The target is ribonuclease H from Pseudobutyrivibrio.

Target sequence: MAKNNFYAVKNGRNPGIYKTWDECQKNTSGFSGAVFKGFPTLEEAKAYMEFEDSGKWDGALDLPDVYAFTDGSFNATTGVYGFGGFLHYSQVEPDIEIRGNGCDPDEATSRNVAGEVHGAVAAIEKAVELGLSELTIYYDYEGVAKWPTGLWKANKKISQFYVEKYSALKDKIHVKFVHVNAHTGIPGNEAADAMAKEEVGLSK

Starting nanobody, numbered sequentially along the chain: EVQLQASGGGLVQAGGSLRLSCAASRSLSGSYLSGWYRQAPGKQRELVASITSGGRTNYPDSVKGRFAISRDNAENTVYLQMNSLKPEDTAVYYCNTKYWGLGLFWGQGTQVTVSS

Structure prediction before any mutation:
């Protein structure tokens, strides 16, 4: 089922969701920097329009008042997955470390993705515990954003766990997801990566 | 451990200017948020200015347009330029800086006194 019935235009002459290719083309053809994508369903098109995708976060973008960087890791020798990161919620209090590990064999089949998911859940849970009304998660692995927003179907234990946890938390806090590319030298991502590796025994 | 040294305070007449300096013992290249705060006797410490590693600044309305925060990575120093000073700006001024992986550090205060 790859037929597109809706076309979401994020950047064009008139941003919005269109039902035909012709309407999409009128809004994007010849427009410098056009950003658009086709989808089978209106729900997917709406999710695309609401999904904040700044392309790459290169350290020049404004950081919001409340945010987390998280990263996952996996030790193939031991089967341990883990996560590291920081939650920033105050200009005057230290960031909170978001770290941990696990070795559930069913989750370990997802390798470092298990760490990515647990890291995101841990950050959201901590923000809720602190009574925060919003959180921006800077992530590398697309599943961190696409599973909870419904753009990806949750077919494995780790992704089903994530969707279930997010469903329980989403009414308590507004979460935004912003994609960052791994290995671009972003210090927050590098600090999260180092912590994740420590959690699974891959550093020092 | 990171040490922050705040300096540049003093006595100045209303309408005058001062420039505060917050020198860091560690390279600011690892810092992602710096700020200046002030505290008058009997009052809570309040934000005066903040700056991110990307250069985005934030000011409360009470100082917006009069104060400017900046950072110089070559000198490892965060500055607060204070112009059009008023008696109500009289306070002890403190700087802080957050470093990735190391935490939050505060400098000692520097007194600013603005006379009528």
């Amino acid at each position: 089922m790859a037929k597109n019935n809706f076309y979401a235009v994020k950047n064009g002459r008139n941003p919005g969701i269109y039902k035909t290719w012709d309407e999409c083309q009128k809004n994007t053809s010849g427009f410098s920097g056009a950003v658009f994508k086709g989808f089978p369903t209106l729900e997917e098109a709406k999710a695309y329009m609401e999904f904040e995708d700044s392309g790459k976060w290169d350290g020049a973008l404004d950081l919001p008042d409340v945010y987390a960087f998280t990263d996952g890791s996996f030790n193939a020798t031991t089967g341990v997955y883990g996560f590291g990161g920081f939650l920033h919620y105050s200009q005057v209090e230290p960031d909170i470390e978001i770290r941990g590990n696990g070795c559930d064999p069913d989750e370990a089949t997802s390798r470092n993705v298990a760490g990515e998911v647990h890291g995101a859940v841990a950050a959201i849970e901590k923000a809720v515990e602190l009574g925060l009304s919003e959180l921006t998660i800077y992530y590398d692995y697309e599943g961190v954003a696409k599973w909870p927003t419904g753009l990806w179907k949750a077919n494995k234990k780790i992704s089903q766990f994530y969707v279930e946890k997010y469903s329980a938390l989403k009414d308590k806090i507004h979460v935004k997801f912003v994609h960052v590319n791994a290995h671009t030298g972003i210090p927050g991502n590098e600090a999260a990566d180092a912590m994740a590796k420590e959690e699974v025994g891959l550093s020092k | 451990e990171v040490q922050l040294q705040a300096s540049g305070g003093g006595l100045v007449q209303a309408g005058g200017s001062l420039r505060l300096s917050c020198a860091a013992s560690r390279s600011l290249s690892g810092s992602y948020l710096s700020g200046w705060y002030r505290q008058a006797p009997g009052k809570q410490r309040e934000l005066v200015a903040s700056i991110t590693s990307g250069g985005r600044t934030n000011y409360p309305d009470s100082v917006k347009g009069r104060f400017a925060i900046s950072r110089d990575n070559a000198e490892n120093t965060v500055y607060l330029q204070m112009n059009s000073l008023k008696p109500e700006d009289t306070a002890v001024y403190y700087c802080n800086t957050k470093y990735w992986g190391l935490g939050l550090f505060w400098g000692q205060g520097t007194q600013v006194t603005v006379s009528s």

All structures and shifts in binding described here are computed, and none is confirmed by measurement.

## K98P

Problem: How does the binder variant K98P compare in affinity with the baseline, the best design so far?

Solution: It is predicted to fall short. In the binder's CDR3, K98 rests against target H88, hydrogen-bonds to it and to the backbone of S90 and E93, and forms a salt bridge with D95. The proline variant cannot be placed reliably, plausibly because proline lacks the reach and the charged amino group for these bonds.

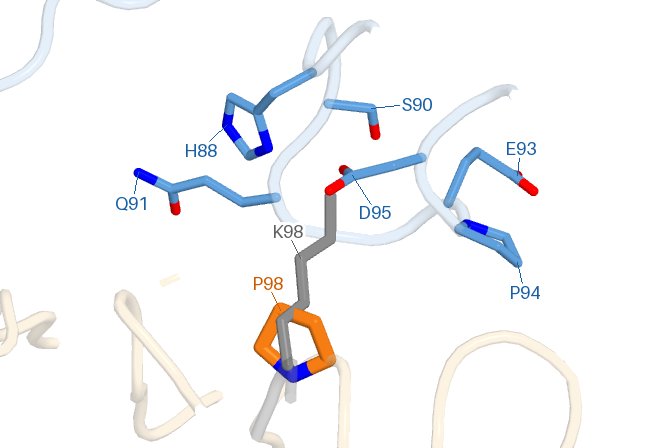
K98P laid onto the earlier pose near target H88, S90, E93 and D95, with the old side chain gray, the new one orange and target residues blue. Dashes in these pictures mark polar contacts in a single prediction; the text counts only contacts that most of the models share.

## K98S

Problem: Imagine a binder that differs from the baseline only by K98S. How does its affinity compare?

Solution: Predicted affinity is lower, and the pose is uncertain. Serine can donate a hydrogen bond, but it is short and neutral. It probably cannot span target H88 and the neighboring backbone as lysine does, and it offers no charge to D95.

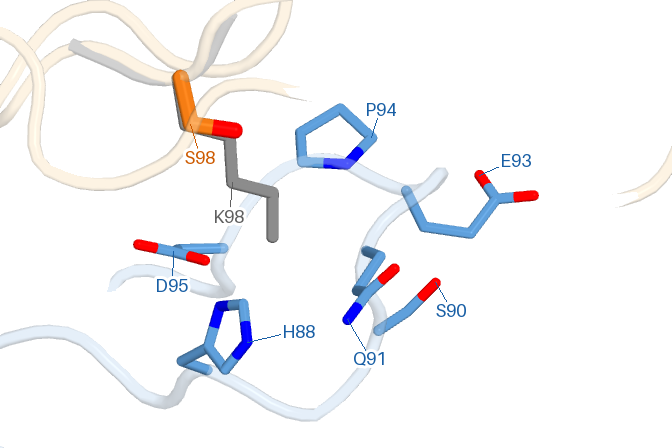
K98S laid onto the earlier pose beside target H88, S90, E93 and D95.

## R56G

Problem: True or false: R56G weakens the binder's hold on the target.

Solution: True, according to the prediction. R56, in the binder's CDR2, lies against target D62 and forms a salt bridge with it. Glycine removes both the charge and the contact surface, which may explain why no dependable pose emerges.

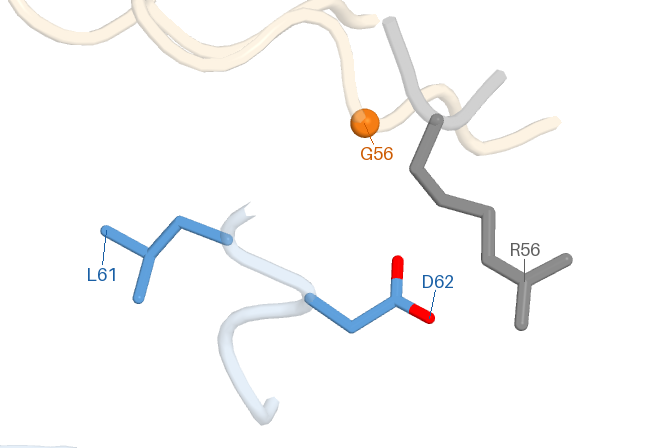
R56G with target L61 and D62.

## K98R

Problem: How does binding shift, if at all, with K98R?

Solution: Computed binding shifts downward, and the binder's placement is unclear. Arginine keeps the positive charge, but its broad, flat tip may not fit where lysine's compact amino group meets target H88, S90, E93 and D95. Together with proline and serine, this suggests that the site needs lysine's shape as well as its charge.

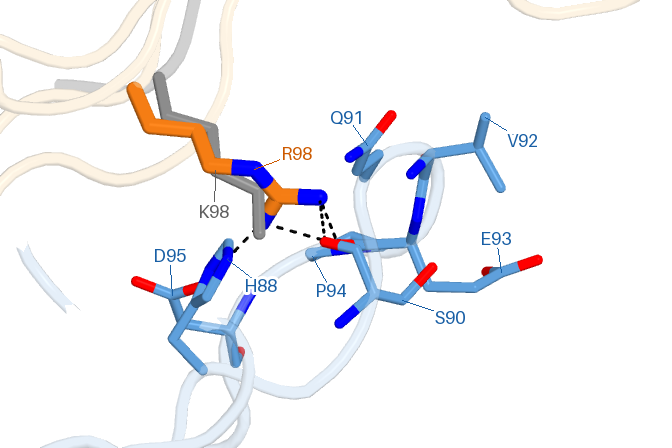
K98R among target H88, S90, E93 and D95.

## L33G

Problem: If we make L33G, do we lose affinity?

Solution: Yes, predicted affinity falls. L33, in the binder's CDR1, sits against target Q91, and the glycine variant has no trustworthy pose. Removing leucine probably leaves Q91 less well covered and may also loosen the binder's loop.

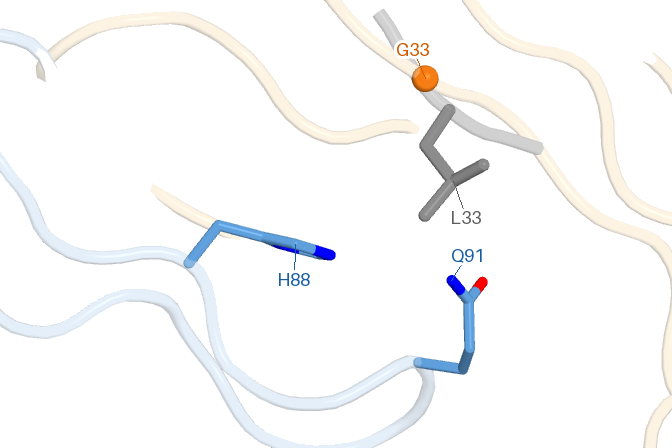
L33G near target H88 and Q91.

## L102G

Problem: How does L102G compare with the baseline in affinity?

Solution: It is predicted to outperform it and becomes the new baseline. Neither leucine nor glycine at this CDR3 position makes a consistent contact with the target. Elsewhere, binder Y32 gains a hydrogen bond to target H88, and binder W100 gains contact with target F86. The benefit appears indirect, perhaps because glycine lets the loop settle into a better-fitting shape.

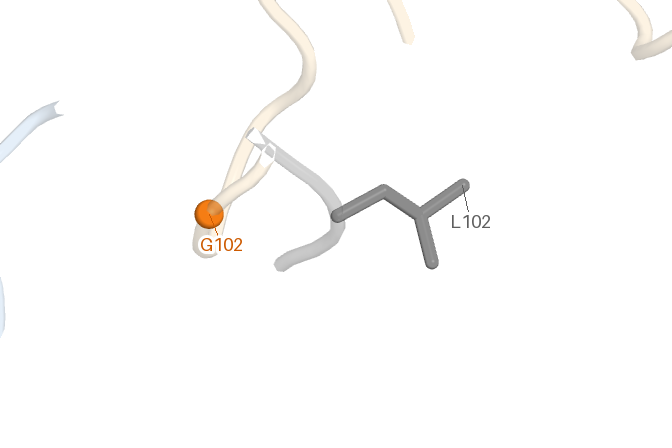
L102G, with no target residue close enough to be drawn.

## G101Y

Problem: Suppose the baseline, now carrying L102G, also receives G101Y. How does its affinity compare?

Solution: Affinity is expected to be lower. G101, in the binder's CDR3, only grazes target F86, A191 and M195. Tyrosine lies against target P187, E190 and A191 and hydrogen-bonds to E190 and the P187 backbone, while binder T52 gains a hydrogen bond to target D62. These added contacts do not explain the decline; the loop may pay a price for accommodating a side chain here.

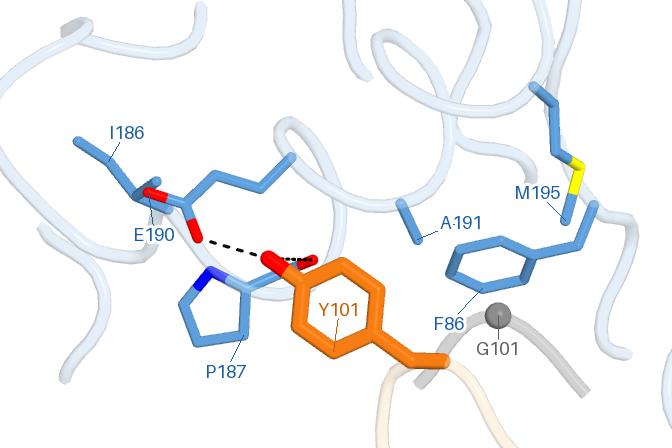
G101Y with target F86, P187, E190, A191 and M195.

## G54S

Problem: True or false: G54S makes the binder weaker.

Solution: False; predicted binding barely shifts, and the baseline stays. G54, in the binder's CDR2, brushes target A60 and L61, whereas serine hydrogen-bonds to target D62. Such a bond may do little more than replace the ones both groups make with water.

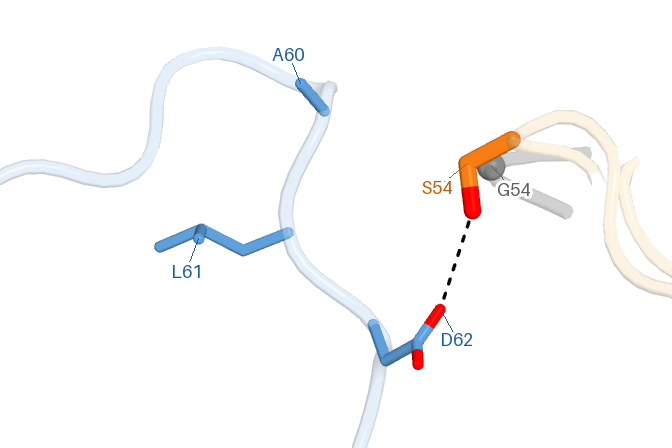
G54S beside target A60, L61 and D62.

## L104V

Problem: Which way does binding move, if at all, with L104V?

Solution: Predicted binding moves sharply downward. L104, in the binder's CDR3, nestles against target V92, E93 and P94, and the valine variant finds no convincing pose. Valine is also hydrophobic, but it is shorter and branches closer to the backbone, so it probably cannot cover the same patch.

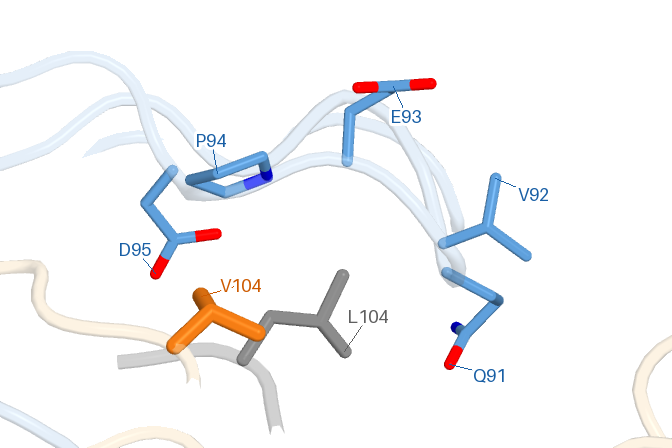
L104V against target V92, E93 and P94.

## Y32L

Problem: Does making Y32L cost affinity?

Solution: Yes, computed affinity drops, and the pose is doubtful. In the baseline, Y32 of the binder's CDR1 leans on target Y67 and H88 and hydrogen-bonds to H88 and D95. Leucine's side chain cannot form those bonds and apparently brings nothing to compensate.

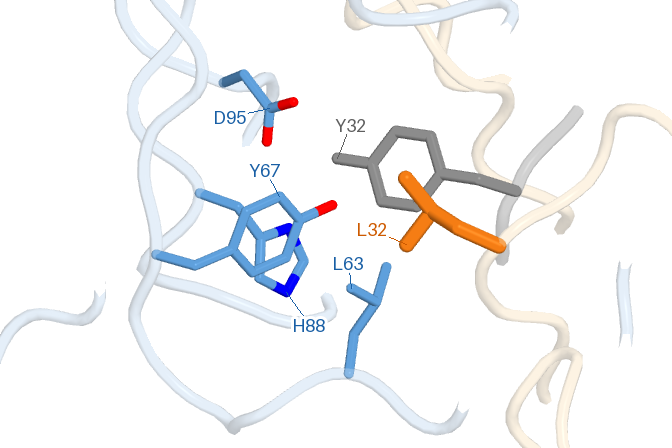
Y32L near target Y67, H88 and D95.

## L104K

Problem: How does L104K measure up to the baseline in affinity?

Solution: It is predicted to fall far short, with no reliable placement. Lysine might seem a partner for target E93, but it replaces the branched, nonpolar group that also covers V92 and P94. Taken with valine, this suggests that the patch needs both leucine's shape and its hydrophobicity.

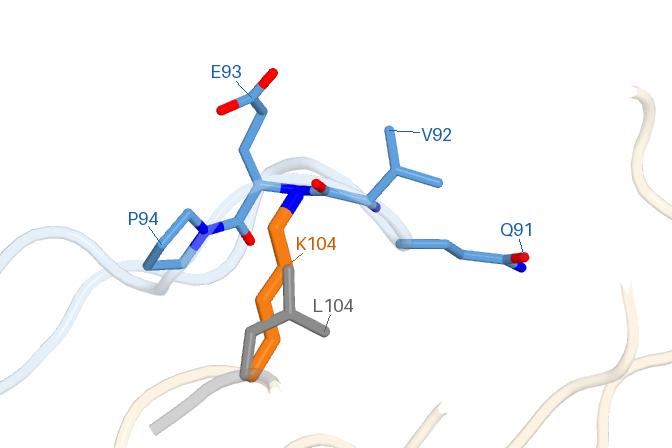
L104K laid onto the earlier pose by target V92, E93 and P94.

## G101I

Problem: Imagine the baseline with G101I as its only change. How does its affinity compare?

Solution: Predicted affinity is much lower, and the binder's position is unresolved. Target F86, A191 and M195 offer hydrophobic surroundings, yet isoleucine does not profit from them. Since tyrosine also fares worse than glycine, space may be tight here, or the loop may need a backbone shape that glycine adopts more easily.

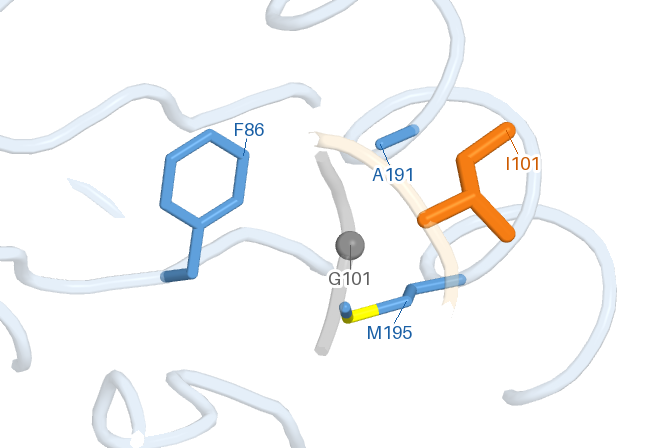
G101I beside target F86, A191 and M195.

## Y32P

Problem: True or false: Y32P reduces affinity for the target.

Solution: False; the variant is predicted to bind more strongly, and Y32P joins L102G in the baseline. Proline gives up tyrosine's hydrogen bonds to target H88 and D95 and only skims L63 and Y67. Elsewhere, binder T52 hydrogen-bonds to target D62, binder K98 gains close contact with target D95, and the backbones of binder G102 and target D95 form a hydrogen bond. Leucine also lacks tyrosine's hydroxyl but fares worse, so proline's compact, rigid ring may be what lets the neighboring loops fit better.

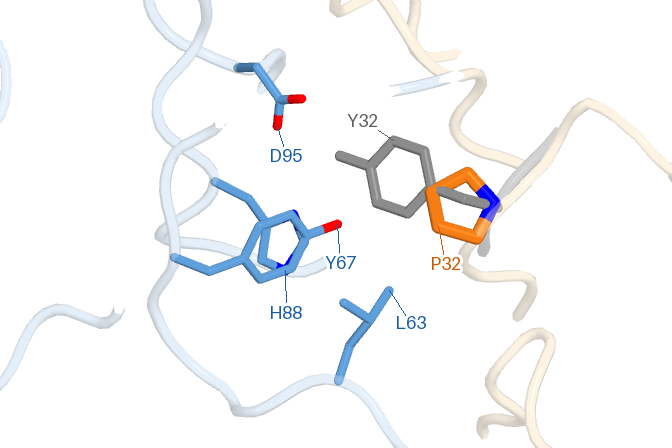
Y32P with target L63, Y67, H88 and D95.

## G102R

Problem: How does binding respond, if at all, to G102R?

Solution: Modelled binding shifts downward. Binder G102 now shares a backbone hydrogen bond with target D95. Arginine loses that bond and makes no lasting contact of its own, despite a charge that could complement D95. A side chain here probably disfavors the loop shape that brings the backbones together.

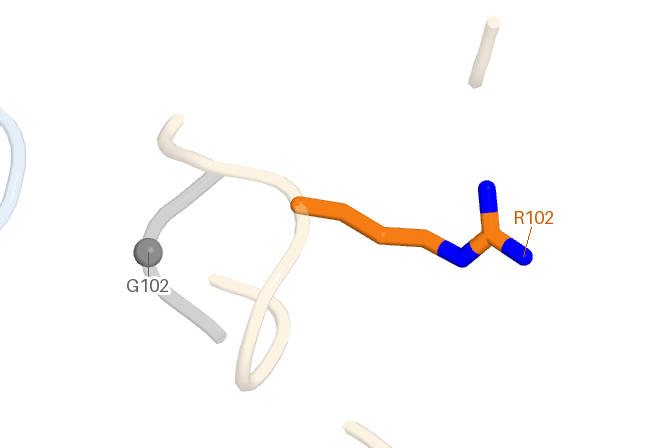
G102R with the old binder laid onto the new pose and no target residue near enough to be drawn.

## G54S with P32 present

Problem: If we make G54S in the baseline carrying Y32P/L102G, do we lose affinity?

Solution: No, predicted affinity is about the same, and the change is not kept. Binder G54 lightly touches target D62, and serine again hydrogen-bonds to it. This time binder T52 loses its own bond to D62, so one bond seems simply to replace another.

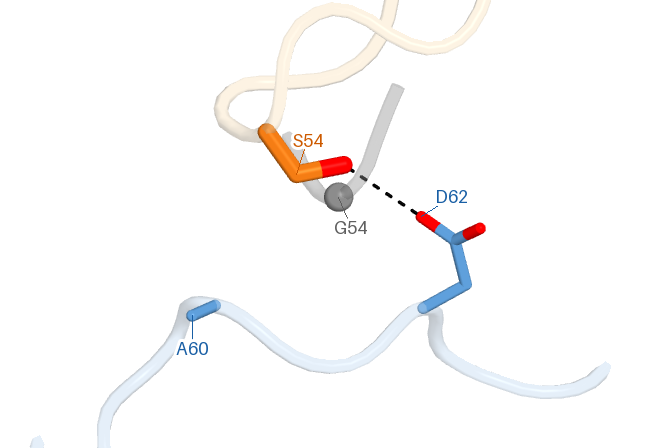
G54S near target A60 and D62.

## G103D

Problem: How does G103D compare with the baseline in affinity?

Solution: It is predicted to do better, and G103D is carried forward. Neither glycine nor aspartate at this CDR3 position touches the target consistently, so the contacts do not explain the gain. Aspartate may steady the loop, but that is conjecture.

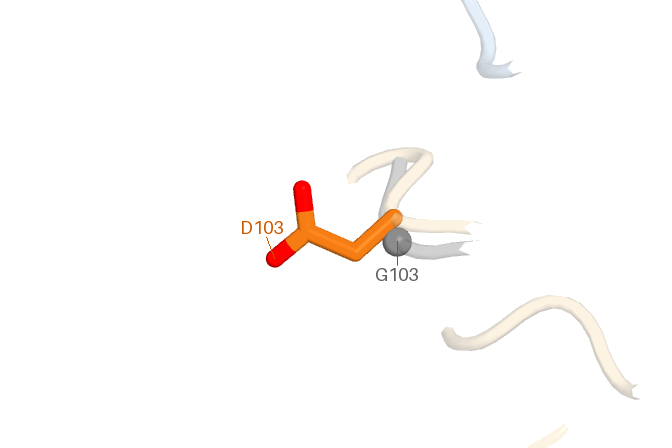
G103D, with no target residue within drawing range.

## G102S

Problem: Picture the baseline, now Y32P/L102G/G103D, with G102S added. How does its affinity compare?

Solution: Predicted affinity is far lower, and no credible pose is found, leaving the backbone bond between binder position 102 and target D95 in doubt. Leucine, arginine and even small serine all fare worse than glycine. This points to a need for glycine's backbone freedom or its lack of any side chain.

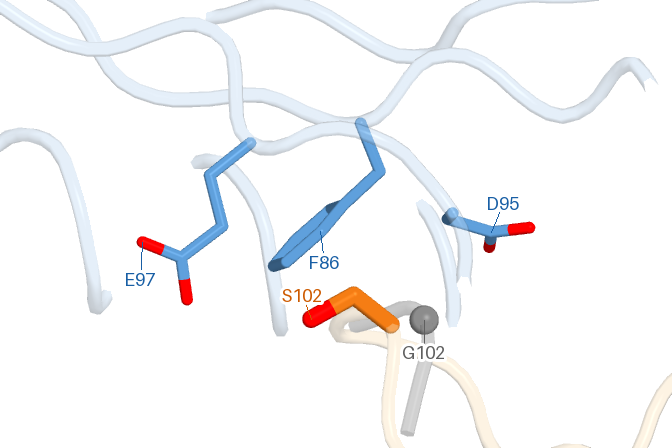
G102S near target F86, D95 and E97.

## What the target wants

The best design carries Y32P/L102G/G103D. It is predicted to bind far better than the starting nanobody, and its interface is modelled with confidence.

Best sequence: EVQLQASGGGLVQAGGSLRLSCAASRSLSGSPLSGWYRQAPGKQRELVASITSGGRTNYPDSVKGRFAISRDNAENTVYLQMNSLKPEDTAVYYCNTKYWGGDLFWGQGTQVTVSS

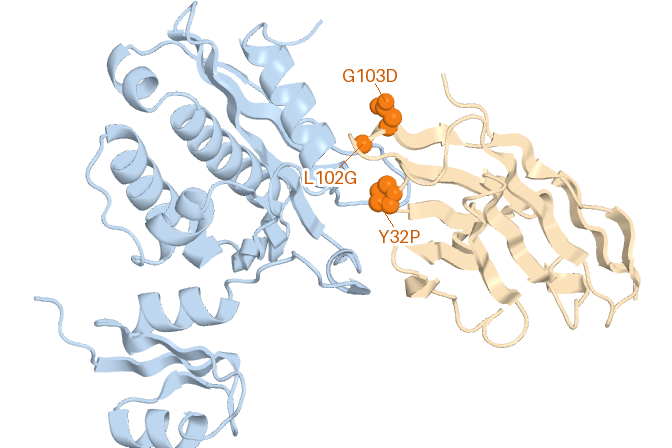
The whole final complex, with the target pale blue, the binder pale orange and the side chains that differ from the start as orange spheres.

The predictions favor a binder that grips the target from H88 through D95. Lysine at binder position 98 links target H88, D95 and the backbone of S90 and E93, and even arginine is a poor substitute. Leucine at binder position 104 covers target V92, E93 and P94, while leucine at 33 rests on Q91. To one side, arginine at binder position 56 pairs with target D62 and hydrogen-bonds to the L63 backbone.

Other contacts persist but are not tested by any change. Binder W100 sets its large aromatic ring against target L63, F69, F86, P187 and G188. Binder Y37 and N96 hydrogen-bond to target Q91, and binder Y37 and W106 lie against target V92.

Around these anchors, the predictions favor proline at binder position 32, glycine at 101 and 102, and aspartate at 103, probably for their effects on loop shape. They argue against bulk at 101, a side chain at 102, a shorter or charged residue at 104, and glycine at 33 or 56. Extra hydrogen bonds alone are no assurance of a gain: serine at 54 leaves predicted affinity about level, and tyrosine at 101 lowers it.